# Reading the interface between a minibinder and an anti-sigma factor antagonist

We begin with a 66-residue minibinder whose three helices sit against a largely helical face of its target, an anti-sigma factor antagonist from an Acidimicrobiia bacterium. Every structure and outcome here is computed rather than measured.

Here is the target: MSKHLTVDVSSEGDWYVVSVTGEVDLATAPSLRRALEDAGESSNAVLADLSGVSFMDSTGLRVLIAAHHGLEAAGGKFAVVPGDGAVARLLDITGVDDHIAVYENVSEAVGG

And here is the starting design: SSEEEEIKEVGRELARFLLENPSDFIRALMEAAEEFKERYGMSEDEFFDKVFRIIIKVRREERERQ

Computed backbone of the complex, before any changes:
């Protein structure tokens, strides 16, 4: 069974950017969780660029909520670039985009 | 079951909390998840799946009324 999730990190402005490609589900969510935890240990400003994510379910949502909670508790900040597909739709129907900062793209997060 | 009815009630309460006091929603969600784990042995995955299904339903009903 080959579920695939690619994670790359970079720095853009004041953000430590975690760029994700693939599908986030039960099999791949641990990889995303680890990446966001590591990013939070390296920076107090973590941006999850999920514009390359083609599918996300509740396991992925839980990972995002936990990352937000952990960074806020540490006095940092967490934001998401959901793209214009599955992630954006999930955040909208659940209302989580009212609680986790969302940017249309990485440039907007850096400029704004 | 009592567990099933309780999670429906918590889900509805969280949905209202989201509308009325959004800054505390994440904290309330995480506290409820811990409570259900302690009381029922419910995994975080199961709790989130069930609660967000309820939240989505409540939000859909609210949008349809407006």
């Amino acid at each position: 069974m080959s579920k695939h999730l690619t994670v790359d990190v970079s720095s853009e402005g004041d953000w430590y950017v975690v760029s994700v490609t693939g599908e986030v589900d039960l099999a791949t969510a641990p990889s995303l969780r680890r990446a966001l935890e590591d990013a939070g240990e390296s920076s107090n400003a973590v941006l999850a660029d999920l514009s390359g994510v083609s599918f996300m379910d509740s396991t992925g949502l839980r990972v995002l909520i936990a990352a937000h909670h952990g960074l806020e508790a540490a006095g940092g900040k967490f934001a998401v670039v959901p793209g214009d597909g599955a992630v954006a739709r999930l955040l909208d129907i659940t209302g989580v985009d009212d609680h986790i900062a969302v940017y249309e793209n990485v440039s907007e997060a850096v400029g704004g | 079951s009592s567990e099933e009815e309780e999670i429906k009630e918590v889900g509805r309460e969280l949905a209202r909390f989201l509308l009325e006091n959004p800054s505390d929603f994440i904290r309330a969600l995480m506290e409820a998840a811990e409570e259900f784990k302690e009381r029922y042995g419910m995994s975080e995955d199961e709790f989130f799946d069930k609660v967000f299904r309820i939240i989505i339903k409540v939000r859909r009903e609210e949008r349809e009324r407006q």

Binder helix 3 lays F48, F52 and I56 across a patch that includes target L61, I65, I93 and V96, while its E44 and D45 form salt bridges with target R62. Helix 2 covers target I65, H68, H69 and H99, and helix 1 reaches target G95 and H99 through L18. Each mutant carries substitutions in the binder and is compared with its parent, the current lead.

## 1. L18->Q

With L18->Q, the binder is predicted to bind the target far more readily. Leucine, on helix 1, rests against target G95 and H99. Glutamine keeps those contacts and adds a hydrogen bond to the backbone of target T94, which leucine's side chain cannot make. That bond probably explains the gain, although binder D45 also picks up contact with target T59. This mutant becomes the current lead.

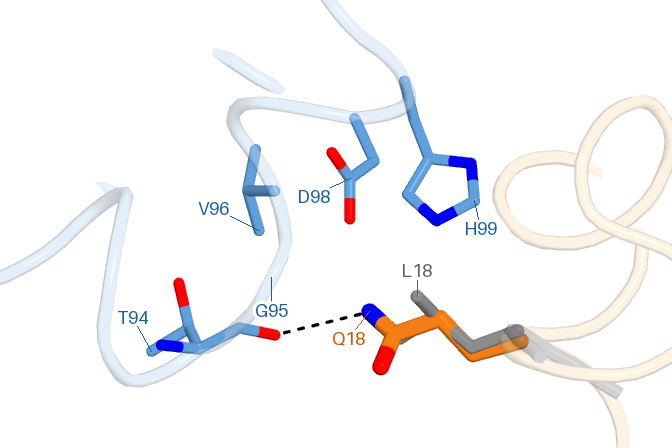
L18->Q beside target T94, G95 and H99, with the old side chain gray, the new one orange and target residues blue. Throughout, dashed lines are the polar contacts of just the one model drawn; some don't hold up in repeat predictions, and the text doesn't count them.

## 2. M30->L and D49->A

All told, the mutant with M30->L and D49->A is modelled to bind more strongly. On helix 2, methionine touches target H69, whereas leucine also reaches I65, a suitably nonpolar partner. Position 49, on helix 3, only grazes target S58 either way. The added packing is a plausible cause, but we cannot separate the substitutions. Both carry forward.

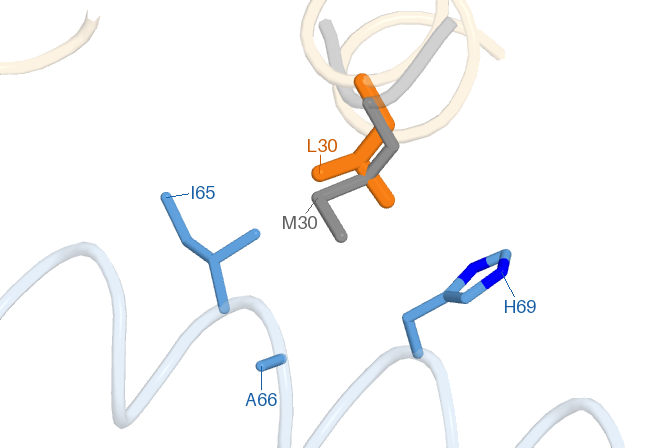
M30->L beside target I65, A66 and H69.

## 3. D45->H and A49->V

Following D45->H and A49->V, both on helix 3, the binder is expected to bind far less tightly. Histidine lies against target L26 and T59 but gives up aspartate's salt bridge with target R62. Valine, like alanine, hardly reaches target S58. We might suspect the lost charge pair, though valine could contribute. We keep the current lead.

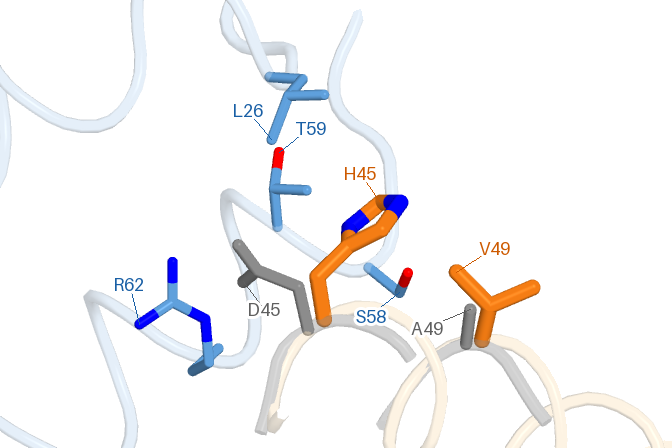
D45->H and A49->V with target L26, S58, T59 and R62.

## 4. Q18->E

For Q18->E, predicted binding deteriorates sharply relative to the current lead. Glutamine hydrogen-bonds to the backbone of target T94 and leans on H99; glutamate holds no lasting contact. Notice that the shapes are nearly identical. Charged glutamate, however, cannot donate a hydrogen bond and is costly to take out of water, which may be why it fares badly. Glutamine stays.

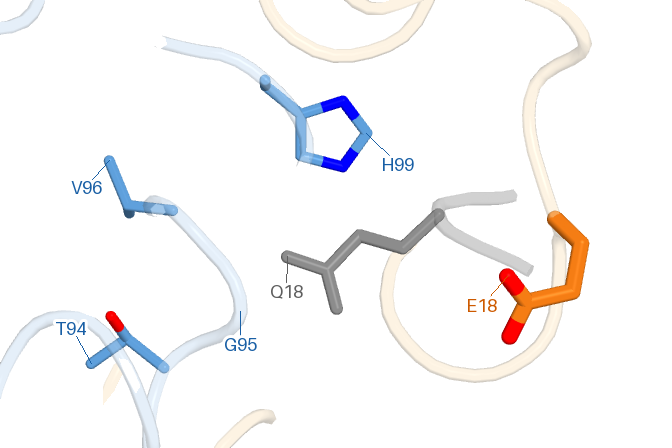
Q18->E near target T94, G95, V96 and H99.

## 5. L30->T and F48->Q

The computed interaction suffers greatly with L30->T and F48->Q. In the current lead, leucine covers target I65 and H69, and phenylalanine covers target R62 and I65. The mutant cannot be placed reliably, so we have no new contacts to read. Making both side chains smaller and more polar presumably weakens the packing around target I65. Neither is kept.

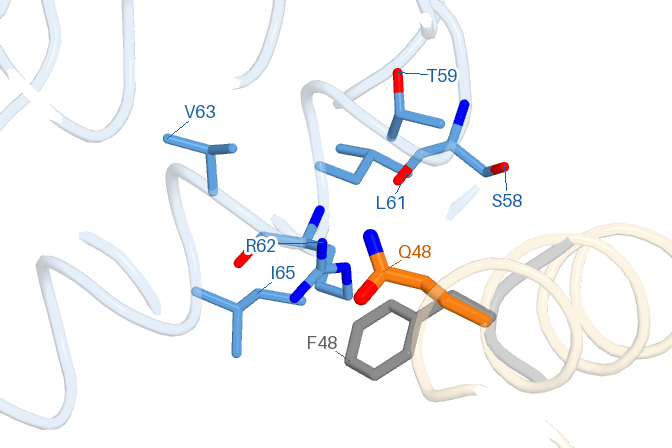
F48->Q, laid onto the earlier design's pose, with target L61, R62 and I65.

## 6. A49->N and F52->L

Carrying A49->N and F52->L, the binder is predicted to bind much less readily. Position 49 still just brushes target S58. Phenylalanine, in the middle of helix 3, spans target L61, I65, T94 and V96; leucine keeps L61 and T94 and gains S58, but loses I65 and V96. It may be too small for this patch, although asparagine's share is unknown. The current lead stands.

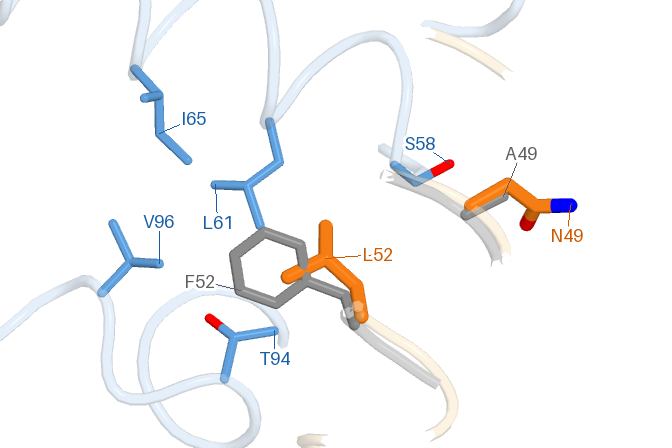
F52->L and A49->N with target S58, L61, I65, T94 and V96.

## 7. I26->M and R59->A

Taken together, I26->M and R59->A give far weaker modelled binding. Isoleucine, on helix 2, sits against target I65, H68 and H99. Arginine, on helix 3, hydrogen-bonds to the backbone of target D92 and I93 and touches T94 and G95. With no trustworthy pose for the mutant, we cannot tell which site matters more, and we leave both substitutions behind.

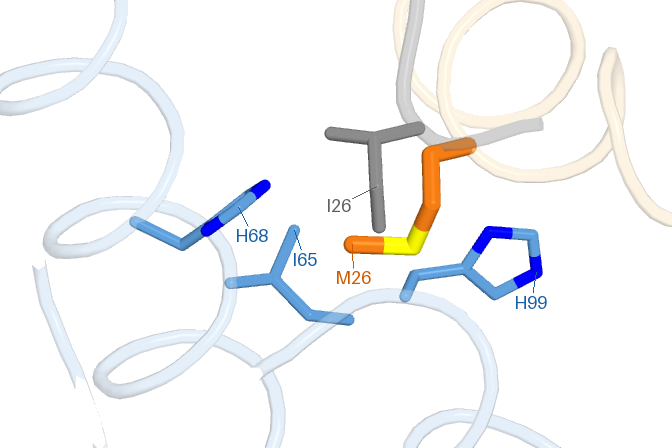
I26->M beside target I65, H68 and H99.

## 8. D45->G and F48->L

After D45->G and F48->L, the binder is expected to hold the target much less tightly. Aspartate pairs with target R62, and phenylalanine lies over R62 and I65; where their replacements sit is uncertain. Removing both the charge and the ring plausibly loosens the hold on that arginine, and glycine may also destabilize helix 3. The current lead is unchanged.

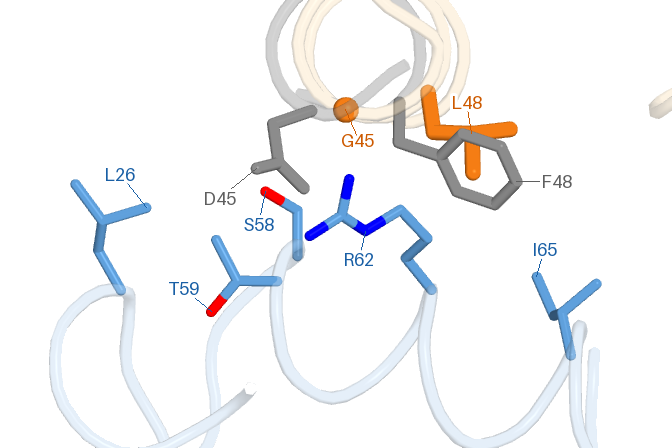
F48->L and D45->G with target L26, T59, R62 and I65.

## 9. Q18->L

With Q18->L, a return to the starting residue, computed binding deteriorates steeply. Leucine still meets target H99, but the hydrogen bond to the backbone of T94 disappears, and binder R59 loses contact with target G95. This mirrors our first mutant and supports the idea that glutamine's amide is useful here. We retain glutamine.

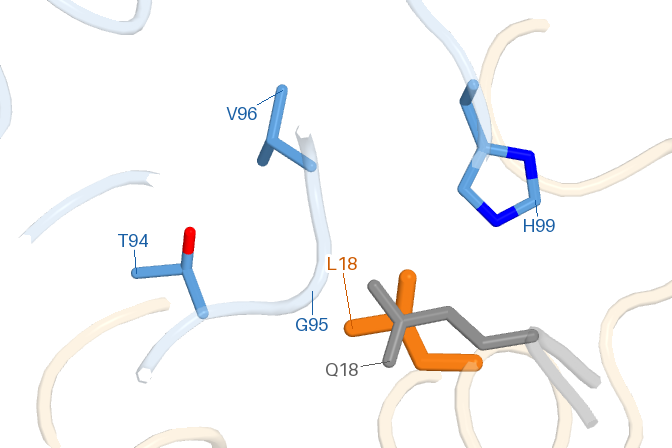
Q18->L near target T94, G95, V96 and H99.

## 10. S2->E, Q18->M and E44->P

The predicted interaction is essentially unaffected by S2->E, Q18->M and E44->P. Position 2, in the opening loop, stays clear of the target. Methionine gives up the hydrogen bond to target T94 but rests on G95 as well as H99. Proline, early in helix 3, touches target R62 without glutamate's salt bridge. Gains and losses might be cancelling, so we cannot call each substitution neutral. None carries forward.

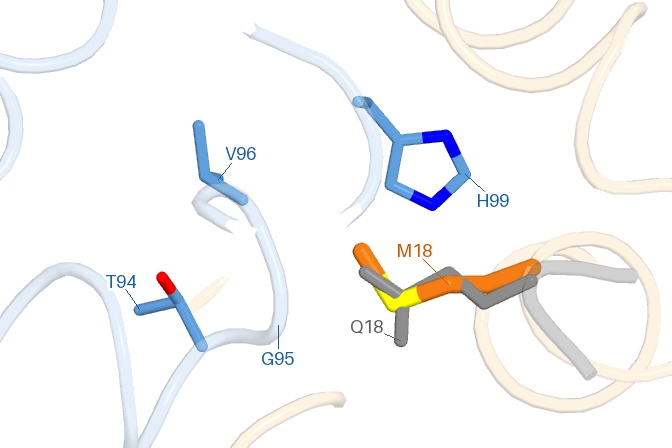
Q18->M beside target T94, G95, V96 and H99.

## 11. L30->D, A49->L and F52->R

Given L30->D, A49->L and F52->R, the binder is modelled to bind far less readily. Beforehand, L30 covers target I65 and H69, A49 skims target S58, and F52 fills the patch around target L61 and V96. Afterwards, no dependable pose emerges. Putting charges at largely nonpolar contacts is a likely cause, though no substitution is isolated. We stay with the current lead.

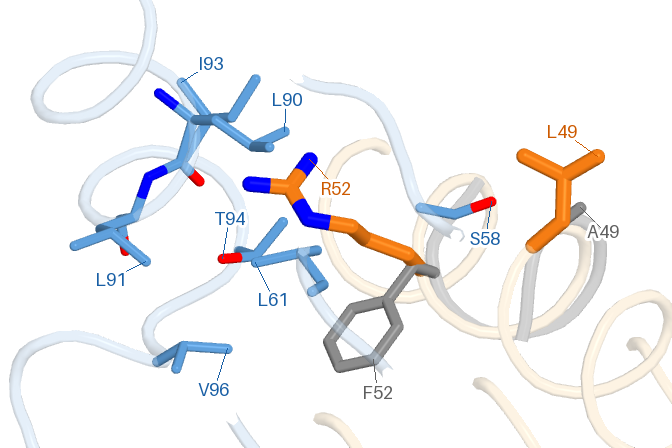
F52->R and A49->L, laid onto the earlier design's pose, with target S58, L61, T94 and V96.

## 12. I7->M, Q18->M and R39->K

Overall, the mutant with I7->M, Q18->M and R39->K is predicted to bind more weakly. Positions 7 and 39, on helices 1 and 2, have no stable target contact before or after. M18 again lies on target G95 and H99 without bonding to T94. Since mutant 10 tolerates that same exchange, the accompanying substitutions seem to matter. These changes are dropped.

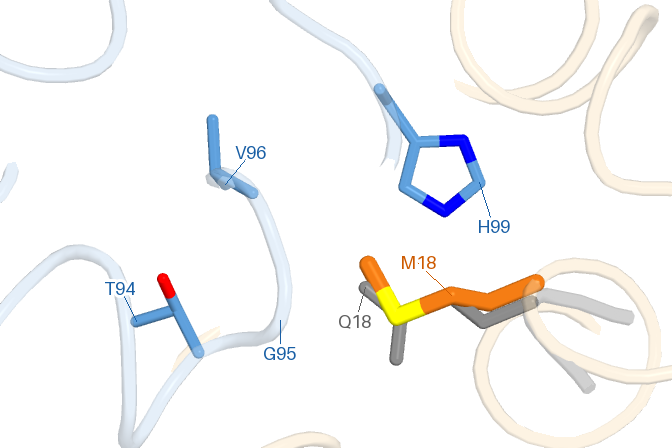
Q18->M with target T94, G95, V96 and H99.

## 13. L19->K

Following L19->K, the binder is expected to bind more tightly. Neither side chain at this helix 1 position steadily touches the target, and binder R59 actually loses its contact with target G95. The contacts do not explain the gain. This mutant becomes the current lead.

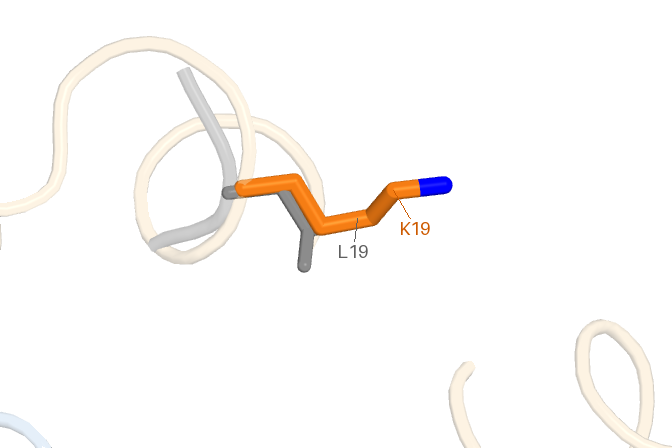
L19->K, with no target residue close enough to be drawn.

## 14. D45->T

For D45->T, modelled binding falls far below that of the current lead. Aspartate touches target T59 and forms the salt bridge with R62, while neutral threonine scarcely reaches target L26 and T59. Here position 45 changes alone, and the result agrees with the histidine and glycine mutants: a negative charge seems important. Aspartate stays.

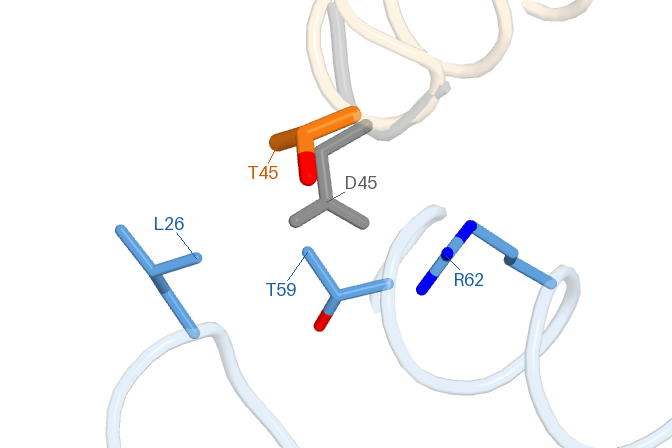
D45->T beside target L26, T59 and R62.

## 15. L29->R

The predicted interaction suffers badly with L29->R. Leucine, on helix 2, by now makes only glancing contact with target I65, yet the arginine mutant has no reliable placement. Perhaps a long, charged side chain disturbs the binder's own core or the nonpolar interface next to it. We keep leucine.

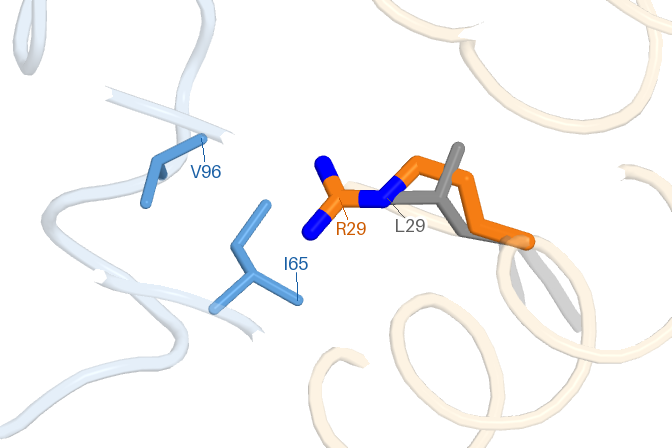
L29->R, laid onto the earlier design's pose, with target I65 and V96.

## 16. I7->M and Y40->F

With I7->M and Y40->F, the binder is computed to bind about as before. These positions, on helices 1 and 2, make no persistent target contact in either form, so little change from such conservative substitutions seems reasonable. Neither is adopted.

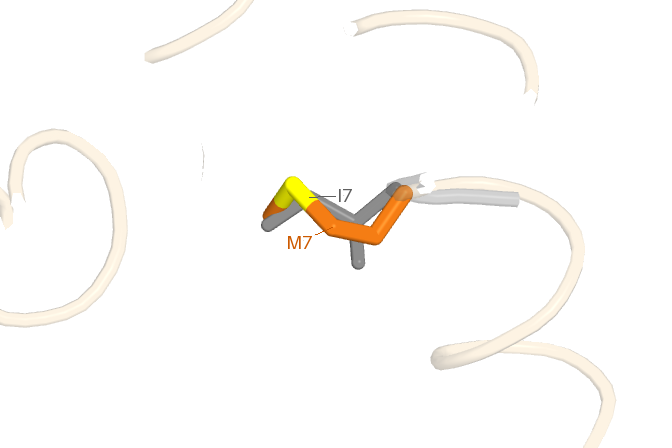
I7->M, with no target residue near enough to be drawn.

## 17. R59->T

All told, the R59->T mutant is predicted to bind far more weakly. Arginine hydrogen-bonds to the backbone of target D92 and I93 and lies against T94. Threonine bonds to and touches only I93. Binder I55 gains contact with target T94, and binder R60 with target I93, but evidently without compensating. Arginine's reach and multiple donors probably suit this stretch of backbone, and it stays.

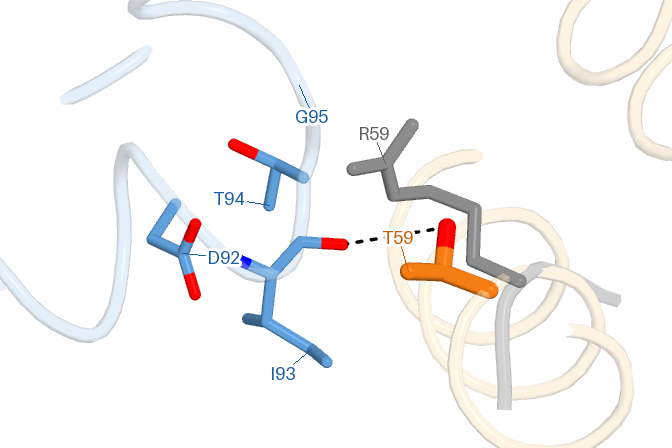
R59->T beside target D92, I93, T94 and G95.

## 18. F17->I, M42->L and E44->P

Following F17->I, M42->L and E44->P, the binder is expected to bind more tightly. Position 17, on helix 1, and position 42, in a loop, have no steady hold on the target either way. Proline again keeps contact with target R62 while losing the salt bridge, so the contacts offer no explanation. Proline can suit a helix's first turn, but we cannot credit any one substitution. All three carry forward.

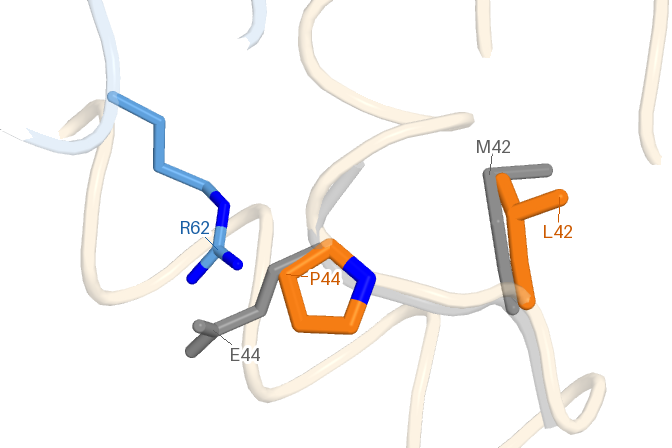
E44->P and M42->L with target R62.

## The final design and what this target wants

That last mutant is our best overall, with far better predicted binding than the start and a confidently modelled interface. It carries F17->I, L18->Q, L19->K, M30->L, M42->L, E44->P and D49->A.

Here is its sequence: SSEEEEIKEVGRELARIQKENPSDFIRALLEAAEEFKERYGLSPDEFFAKVFRIIIKVRREERERQ

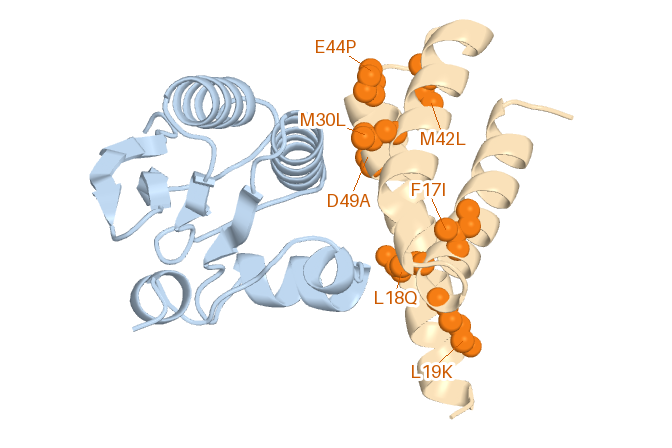
The whole final complex, with the target pale blue, the binder pale orange and side chains that differ from the start as orange spheres.

So what do the predictions favor? At the centre, they favor large nonpolar side chains: binder F48 and F52 over target L61, R62, I65 and V96, flanked by binder I26, L30 and I56, with leucine retained at 29. Much of that evidence comes from combined substitutions. Binder P22 and F25 hold target H99, though neither is varied.

Around that centre, they favor specific polar partners: aspartate at binder 45 for target R62, glutamine at binder 18 for the backbone of target T94, and arginine at binder 59 for the backbone of target D92 and I93. The salt bridge from binder 44 appears dispensable, and lysine at binder 19 helps without steady contact.

For predicted binding, then, avoid shrinking the binder's central aromatic rings, putting charge into its nonpolar cluster, removing the acid at 45, shortening the arginine at 59, or placing glutamate or leucine at 18.